# Varying an antibody Fv against an Archaeoglobi TFIIB-type domain-containing protein

Target, a TFIIB-type domain-containing protein from Archaeoglobi: MSLRILVCPVCNSTDVELDTGGVSGKYYCKNCGYIGSYVMEMTEGEYEEMHKMEEMKKEHDESK

Starting Fv, with its heavy chain (HC) and light chain (LC) each numbered sequentially: VH: EVQLVQSGAEVKKPGSSVKVSCKASGGTSNNARVSWVRQAPGQGLEWMGGIYLIVDIINYAQKFQGRVTITADESTSTAYMELSSLRSEDTAVYYCARQELGLTRQEPSWGQGTLVTVSS VL: NFMLTQPHSVSESPGKTVTISCTRSSGSITDVKVYWYQQRPGSAPTTVIYRNDERASGVPDRFSGSIDSSSNSASLTISGLKTEDEADYYCQSQDRSLNTFVFGGGTKLTVL

The two are predicted to dock like this:
Amino acid sequence: MSLRILVCPVCNSTDVELDTGGVSGKYYCKNCGYIGSYVMEMTEGEYEEMHKMEEMKKEHDESK
Amino acid sequence: EVQLVQSGAEVKKPGSSVKVSCKASGGTSNNARVSWVRQAPGQGLEWMGGIYLIVDIINYAQKFQGRVTITADESTSTAYMELSSLRSEDTAVYYCARQELGLTRQEPSWGQGTLVTVSS
Amino acid sequence: NFMLTQPHSVSESPGKTVTISCTRSSGSITDVKVYWYQQRPGSAPTTVIYRNDERASGVPDRFSGSIDSSSNSASLTISGLKTEDEADYYCQSQDRSLNTFVFGGGTKLTVL
């Protein structure tokens, strides 16, 4: 059984919680301040792969 | 490093609208929050609204709700703020600030400011 | 809705230390991040502190930010004051209920 984690759609931080007051369908990102009904949900393995792809893209852009 | 260049100063009559642009260059990500902030002469900074570019979420300060419209054009890396029904008290310098998210640099960068003068 | 209250002005001699307070009127200041901006006369603001206590690129380590939950306030501390630090300083924080941001009233720092 793979654990599922919530990921901020703006900054890709995992520091995401339900918004103050416990209103269903709203999330808050403690890293960037995003508030919204949408978050990404994925396994830890999927998150690690996404993070690796972002790091490779960042290194490529810096090497131009 | 992201550089923000805003459109030039404007002189407007009461009741008209103004649209200020904020073009980003040197950035490598469309993953940012752009805020619009104004400063009337001799006054402090006042947050007007902001947009999260990748999710296209826009929020406005209650004071400006109904008069301000914030948009972005990703193809030109430009954000816009339009303020309608201008009054003399809207005379101010208008700033954009852009915070890149999901990058190592996370502090907001500021544009040079755009003076908007509203006079009869 | 809340306010961020800053002292209107502070002054101190070169080489000394000042602390500029930023007090939140309602809601917990620890629930959100606090930013600090410097504005020299005639210039656009620049960021000095973000996310409570992280220095922006190029900002000397004599600038520091802190949060005090008991007084519901943030502080900007500038040690080893230099004449170039003379500026207006603004704090900023988020209103989570409205999804908006609020600036403090600003503090004029004079270095005498």

All structures and effects on binding described here were predicted by computer, not measured.

## Trial 1: LC Val32 and LC Arg96

Changing LC Val32 to Leu and LC Arg96 to Phe made the modelled interface deteriorate. Val32, in CDR-L1, had only grazed target Tyr28, whereas Arg96, in CDR-L3, had formed salt bridges with target Glu17 and Asp19 and rested against Tyr28 and Ile35. The variant could not be placed reliably on the target. Losing the positive charge was a plausible cause, though neither substitution was tested alone.

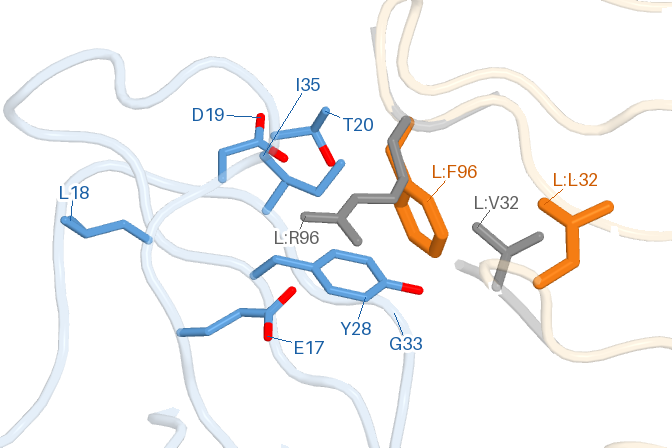
LC Arg96 to Phe and LC Val32 to Leu, overlaid on the earlier pose near target Glu17, Asp19, Tyr28 and Ile35, with old side chains gray, new ones orange and target residues blue. Here and below, any dashes link polar atoms that lie close in one sampled model; the text goes by what most predictions agree on, which may be fewer bonds.

## Trial 2: HC Asn31 and LC Lys33

HC Asn31 to Leu was paired with LC Lys33 to Tyr, and the modelled interface deteriorated relative to the start. In CDR-H1, Asn31 had leaned on target Val10 and hydrogen-bonded to its backbone, while Lys33 in CDR-L1 had brushed target Lys30. A leucine side chain cannot make that hydrogen bond, but with two changes and an uncertain pose, the cause remained open.

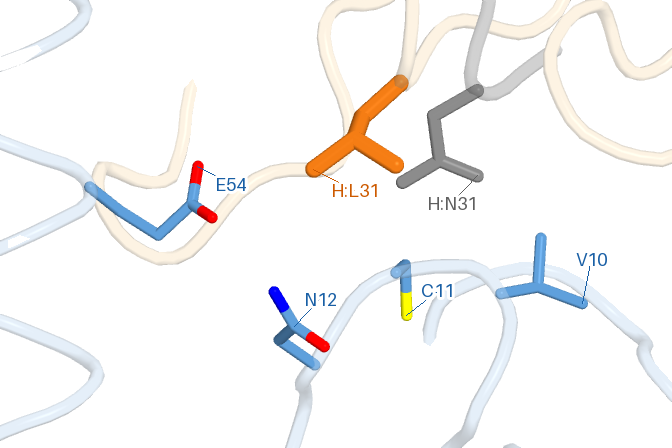
HC Asn31 to Leu, beside target Val10, Cys11, Asn12 and Glu54.

## Trial 3: LC Gln94 and LC Asn99

With LC Gln94 to Phe and LC Asn99 to Ile, both in CDR-L3, the modelled interface deteriorated. Gln94 had hydrogen-bonded to target Tyr28 and the backbone of Gly33, and Asn99 had sat against target Ile35. No dependable pose emerged. Phenylalanine lacks glutamine's hydrogen-bonding amide, which may have mattered, although the isoleucine could also have contributed.

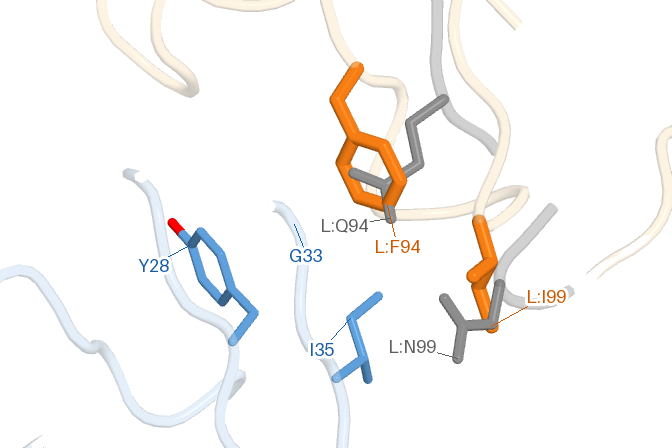
LC Gln94 to Phe and LC Asn99 to Ile, with target Tyr28, Gly33 and Ile35.

## Trial 4: LC Lys33

The single substitution LC Lys33 to Trp caused the modelled interface to deteriorate and left the pose uncertain. A flexible, charged side chain had given way to a bulky aromatic one, but the lysine's faint contact with target Lys30 did not explain the result.

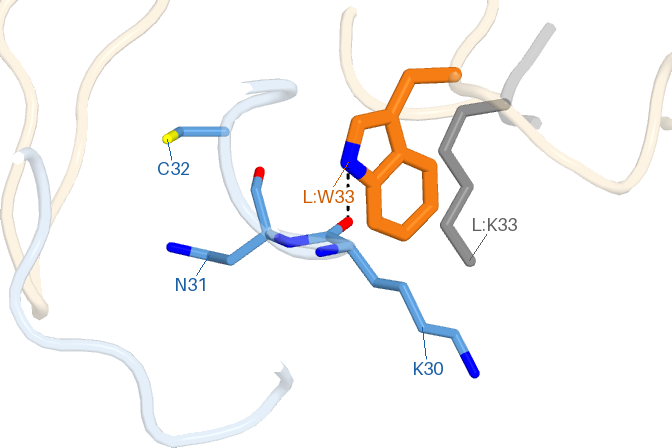
LC Lys33 to Trp, near target Lys30, Asn31 and Cys32.

## Trial 5: HC Ile57 and LC Val32

Together, HC Ile57 to Leu and LC Val32 to Leu left the modelled interface essentially unchanged. HC Leu57, in CDR-H2, met target Tyr34 as isoleucine had, and the longer LC Leu32 settled against target Tyr28 and Lys30.

Elsewhere, HC Leu103 reached target His51 and HC Thr104 hydrogen-bonded to target Lys58. However, LC Gln94 lost its bond to target Tyr28, and LC Arg96 its salt bridge to target Glu17. Gains and losses may have cancelled, and neither substitution was kept.

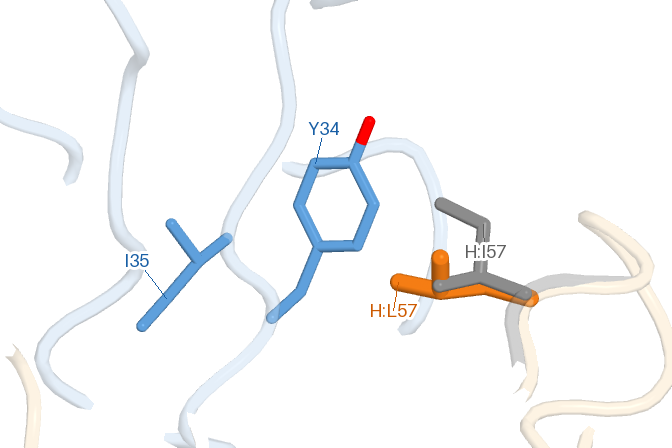
HC Ile57 to Leu, next to target Tyr34 and Ile35.

## Trial 6: LC Lys33

When LC Lys33 to Tyr was tried alone, the modelled interface deteriorated. The lysine had only skimmed target Lys30, and the tyrosine's contacts could not be established. This substitution was therefore unfavorable without its partner from trial 2, so that trial gave no verdict on HC Asn31 to Leu.

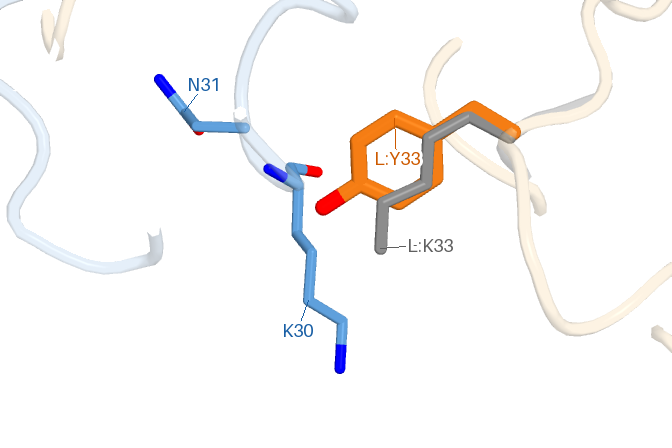
LC Lys33 to Tyr, superimposed on the earlier pose beside target Lys30 and Asn31.

## Trial 7: LC Lys33

LC Lys33 to Val made the modelled interface deteriorate, again without a trustworthy pose. Since small valine fared poorly just as the aromatics had, bulk alone was an unlikely explanation. Lysine's charge or flexibility may have mattered in a way that its slight target contact did not reveal.

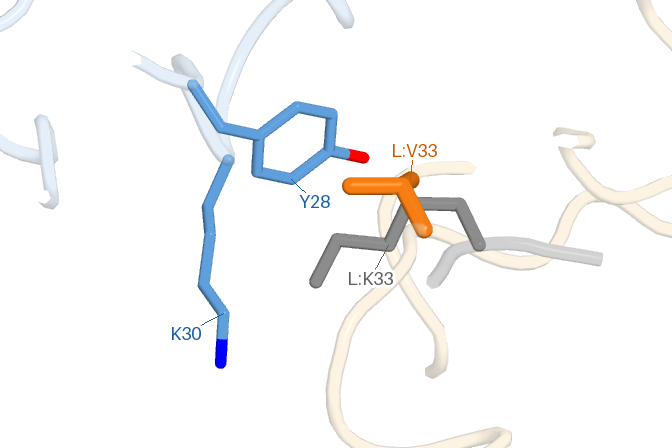
LC Lys33 to Val, with target Tyr28 and Lys30.

## Trial 8: HC Leu101

After HC Leu101 to Ile in CDR-H3, the modelled interface deteriorated, leaving the starting Fv as the best design so far. Leucine had nestled against target Val10 and Cys32, whereas the variant's placement was unreliable. The two side chains are similarly hydrophobic, but isoleucine branches closer to the backbone, so shape probably mattered here.

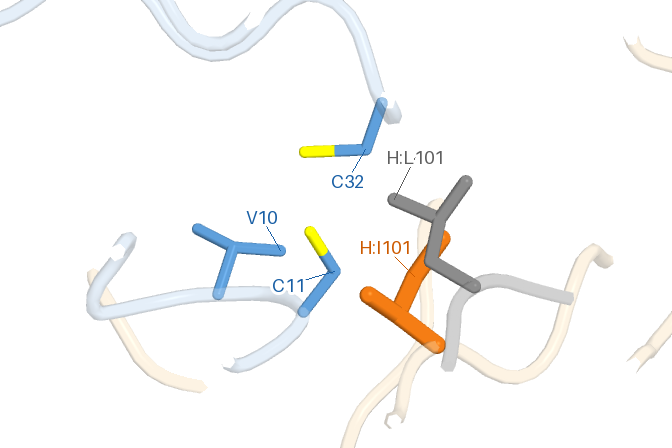
HC Leu101 to Ile, beside target Val10, Cys11 and Cys32.

## Trial 9: HC Arg105

HC Arg105 to Pro, in CDR-H3, improved the modelled interface greatly. Arginine had made no consistent contact with the target, while proline lay against target Asn31. Nearby, the backbone of HC Leu103 gained hydrogen bonds to the target's Cys11 backbone and Asn31, and Leu103 also met target His51.

Proline's ring restricts the backbone, so it may have held the loop in a shape suited to these bonds. A substitution can thus matter through its neighbors as well as its own contacts. This variant became the best design so far.

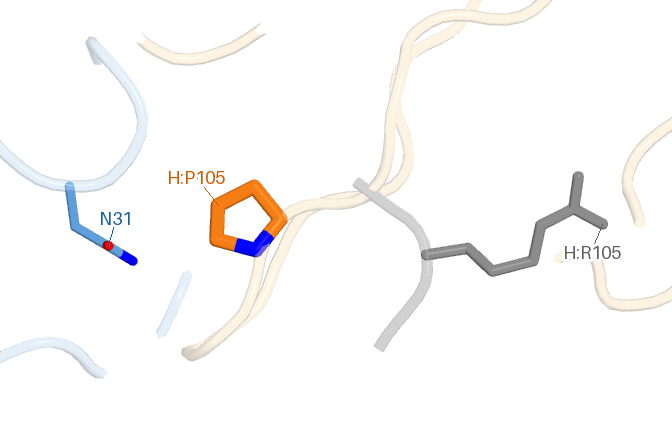
HC Arg105 to Pro near target Asn31, with the old binder overlaid on the new pose.

## Trial 10: HC Ile57 and LC Val32

Adding HC Ile57 to Asp and LC Val32 to Ser improved the modelled interface, and both were carried forward. Asp57 only brushed target Tyr34 and Ile35, where isoleucine had rested against Tyr34. Ser32 grazed target Tyr28 as valine had, and LC Gln94 lost its hydrogen bond to that tyrosine.

These contacts did not account for the gain. Polar side chains may suit lightly engaged positions that remain exposed to water, but neither substitution could be credited separately.

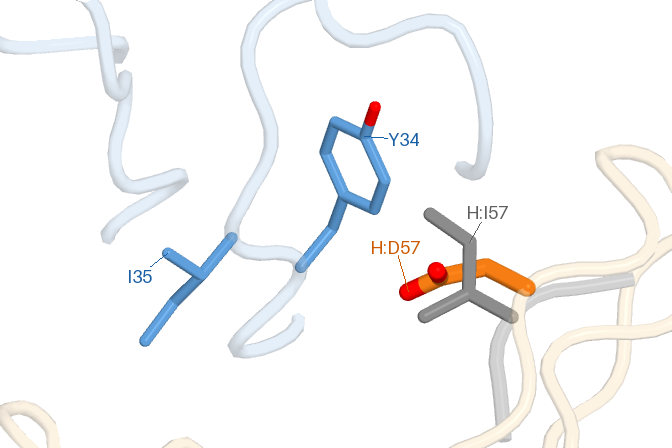
HC Ile57 to Asp, alongside target Tyr34 and Ile35.

## Trial 11: HC Gly102

With HC Gly102 to Ile, in CDR-H3, the modelled interface improved. Glycine had offered a backbone hydrogen bond to target Asn31, whereas isoleucine fitted against target Cys11, Asn12 and the helix residue Glu54. HC Leu103 exchanged contact with target Ser13 for Glu54, and HC Pro105 reached target Cys32.

Putting a side chain where there had been none probably filled space between the target's loop and helix, outweighing the lost bond. The substitution joined the best design so far.

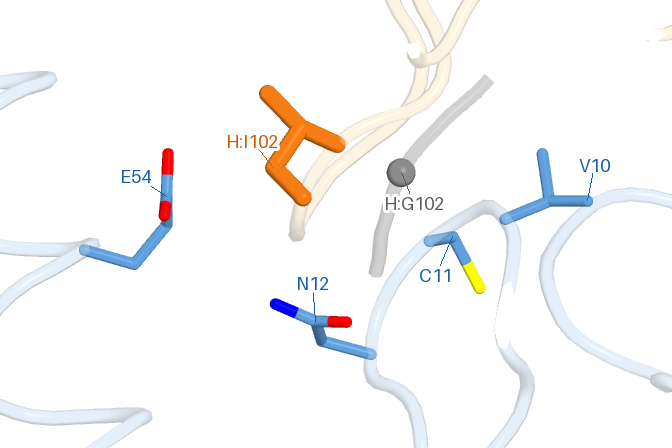
HC Gly102 to Ile, with target Val10, Cys11, Asn12 and Glu54.

## Trial 12: HC Tyr52

HC Tyr52 to Phe, in CDR-H2, made the modelled interface deteriorate relative to the trial 11 design. The ring still lay against target Val10 and Tyr34 and contacted Gly33, but the hydrogen bond to the Gly33 backbone disappeared. Because phenylalanine differs from tyrosine only in lacking the hydroxyl, that bond was the likely reason. Tyrosine was retained.

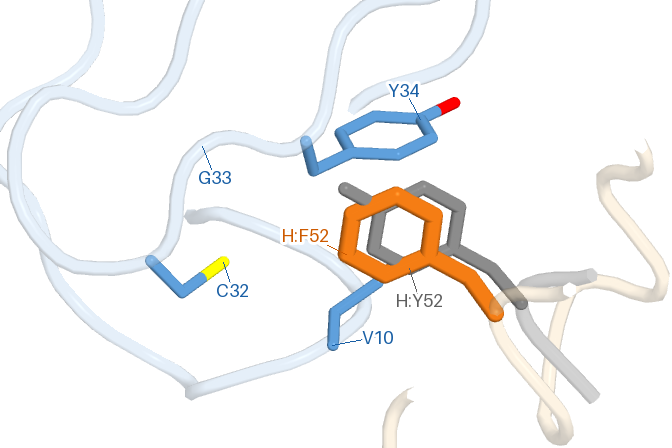
HC Tyr52 to Phe, near target Val10, Cys32, Gly33 and Tyr34.

## Trial 13: LC Gln94

On changing LC Gln94 to Pro, the modelled interface deteriorated sharply. Glutamine had sat against target Gly33 and hydrogen-bonded to its backbone, whereas proline made no lasting contact. Proline cannot donate a hydrogen bond and may also have distorted CDR-L3. Unlike the proline at HC position 105, it displaced a residue that was already engaging the target.

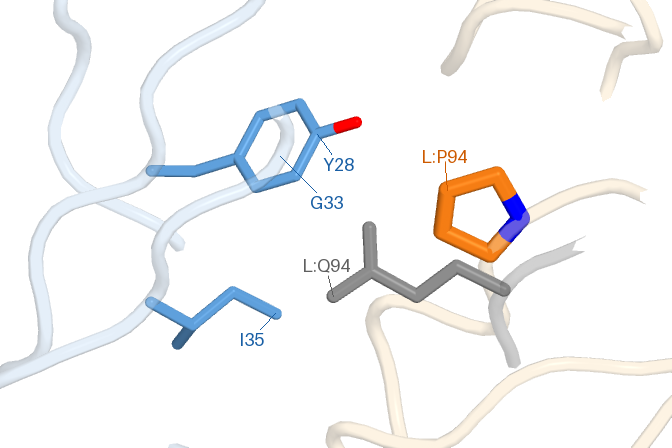
LC Gln94 to Pro, beside target Tyr28, Gly33 and Ile35.

## Trial 14: HC Leu101 and LC Arg96

HC Leu101 to Val was combined with LC Arg96 to Tyr, and the modelled interface deteriorated severely. Val101 kept contact with target Val10 and Cys32 and added Cys11. Tyr96 held only target Ile35, losing Tyr28 and the salt bridges to Glu17 and Asp19. Elsewhere, HC Ile54 left target Val10, HC Thr28 reached target Asp61, and HC Tyr52 hydrogen-bonded to the target's Cys32 backbone.

The lost charge pairing was a natural suspect, as in trial 1. Yet valine branches like the isoleucine of trial 8, so both substitutions may have hurt, and neither was kept.

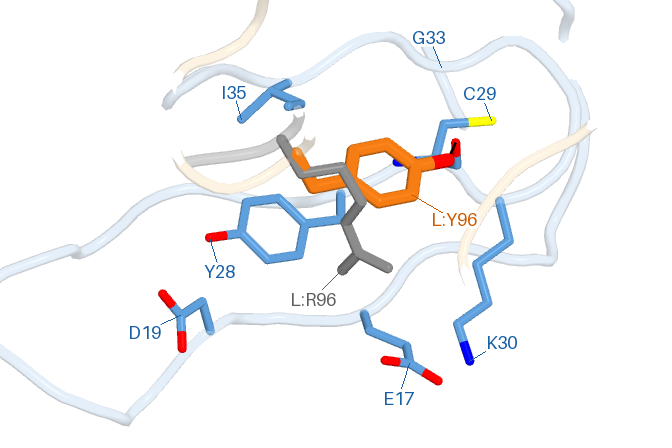
LC Arg96 to Tyr, with target Glu17, Asp19, Tyr28 and Ile35.

## Trial 15: HC Asn31

Following HC Asn31 to His, the modelled interface stayed about the same. Histidine preserved the hydrogen bond to the backbone of target Val10 and also leaned on that residue. Both side chains can donate a hydrogen bond, which may explain their equivalence. Asparagine stayed in place.

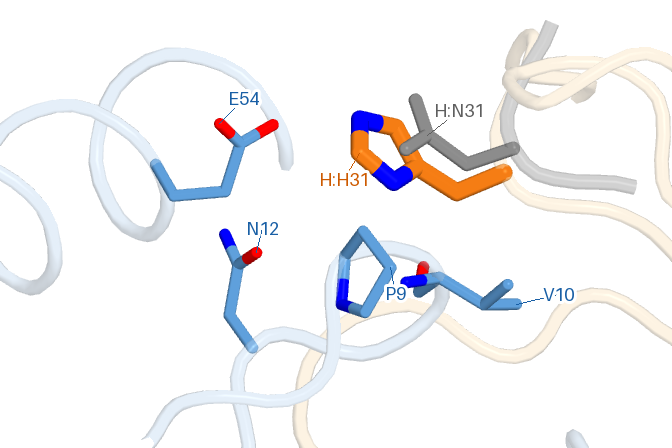
HC Asn31 to His, near target Pro9, Val10, Asn12 and Glu54.

## The resulting design

The best design overall came from trial 11 and carried HC Ile57 to Asp, HC Gly102 to Ile, HC Arg105 to Pro and LC Val32 to Ser. Its modelled interface was greatly improved over the start and was predicted with confidence.

Final sequence: VH: EVQLVQSGAEVKKPGSSVKVSCKASGGTSNNARVSWVRQAPGQGLEWMGGIYLIVDDINYAQKFQGRVTITADESTSTAYMELSSLRSEDTAVYYCARQELILTPQEPSWGQGTLVTVSS VL: NFMLTQPHSVSESPGKTVTISCTRSSGSITDSKVYWYQQRPGSAPTTVIYRNDERASGVPDRFSGSIDSSSNSASLTISGLKTEDEADYYCQSQDRSLNTFVFGGGTKLTVL

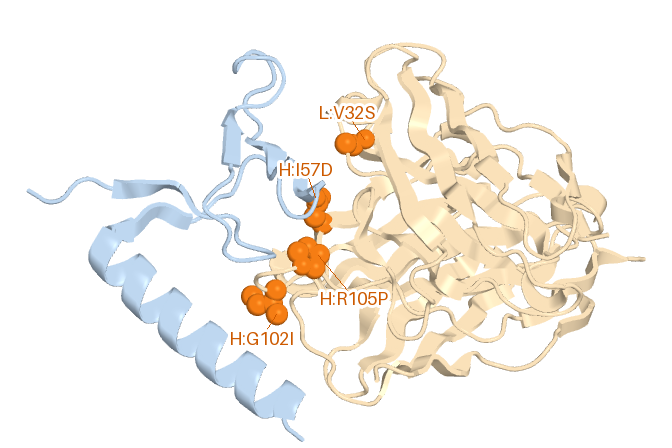
The whole final complex, with the target pale blue, the binder pale orange and side chains that differ from the start as orange spheres.

## What this target wants from a binder

The predictions favored a hydrophobic CDR-H3 against the target loops bearing Val10, Cys11, Asn31 and Cys32. That meant leucine at HC 101, isoleucine at HC 102 and, for the largest gain, proline at HC 105, with HC Leu103 supplying backbone hydrogen bonds and reaching the target's helix. HC Tyr52, Ile54 and Val55 covered the nonpolar patch of target Pro9, Val10 and Tyr34.

The favored design also offered hydrogen-bond donors to the target's loop backbone: HC Asn31 to Val10 (histidine served about as well), HC Arg33 to Cys32, LC Arg51 to Asn31, and both HC Tyr52 and LC Gln94 to Gly33. Positively charged LC Arg96 complemented target Glu17 and Asp19, while polar residues at HC 57 and LC 32 were favored as a pair.

The predictions argued against removing the HC Tyr52 hydroxyl, placing proline at LC 94, branching near the backbone at HC 101, or exchanging LC Lys33 for an aromatic residue or valine. Aromatic replacements for LC Arg96 also looked unfavorable, though they were tested only alongside other substitutions.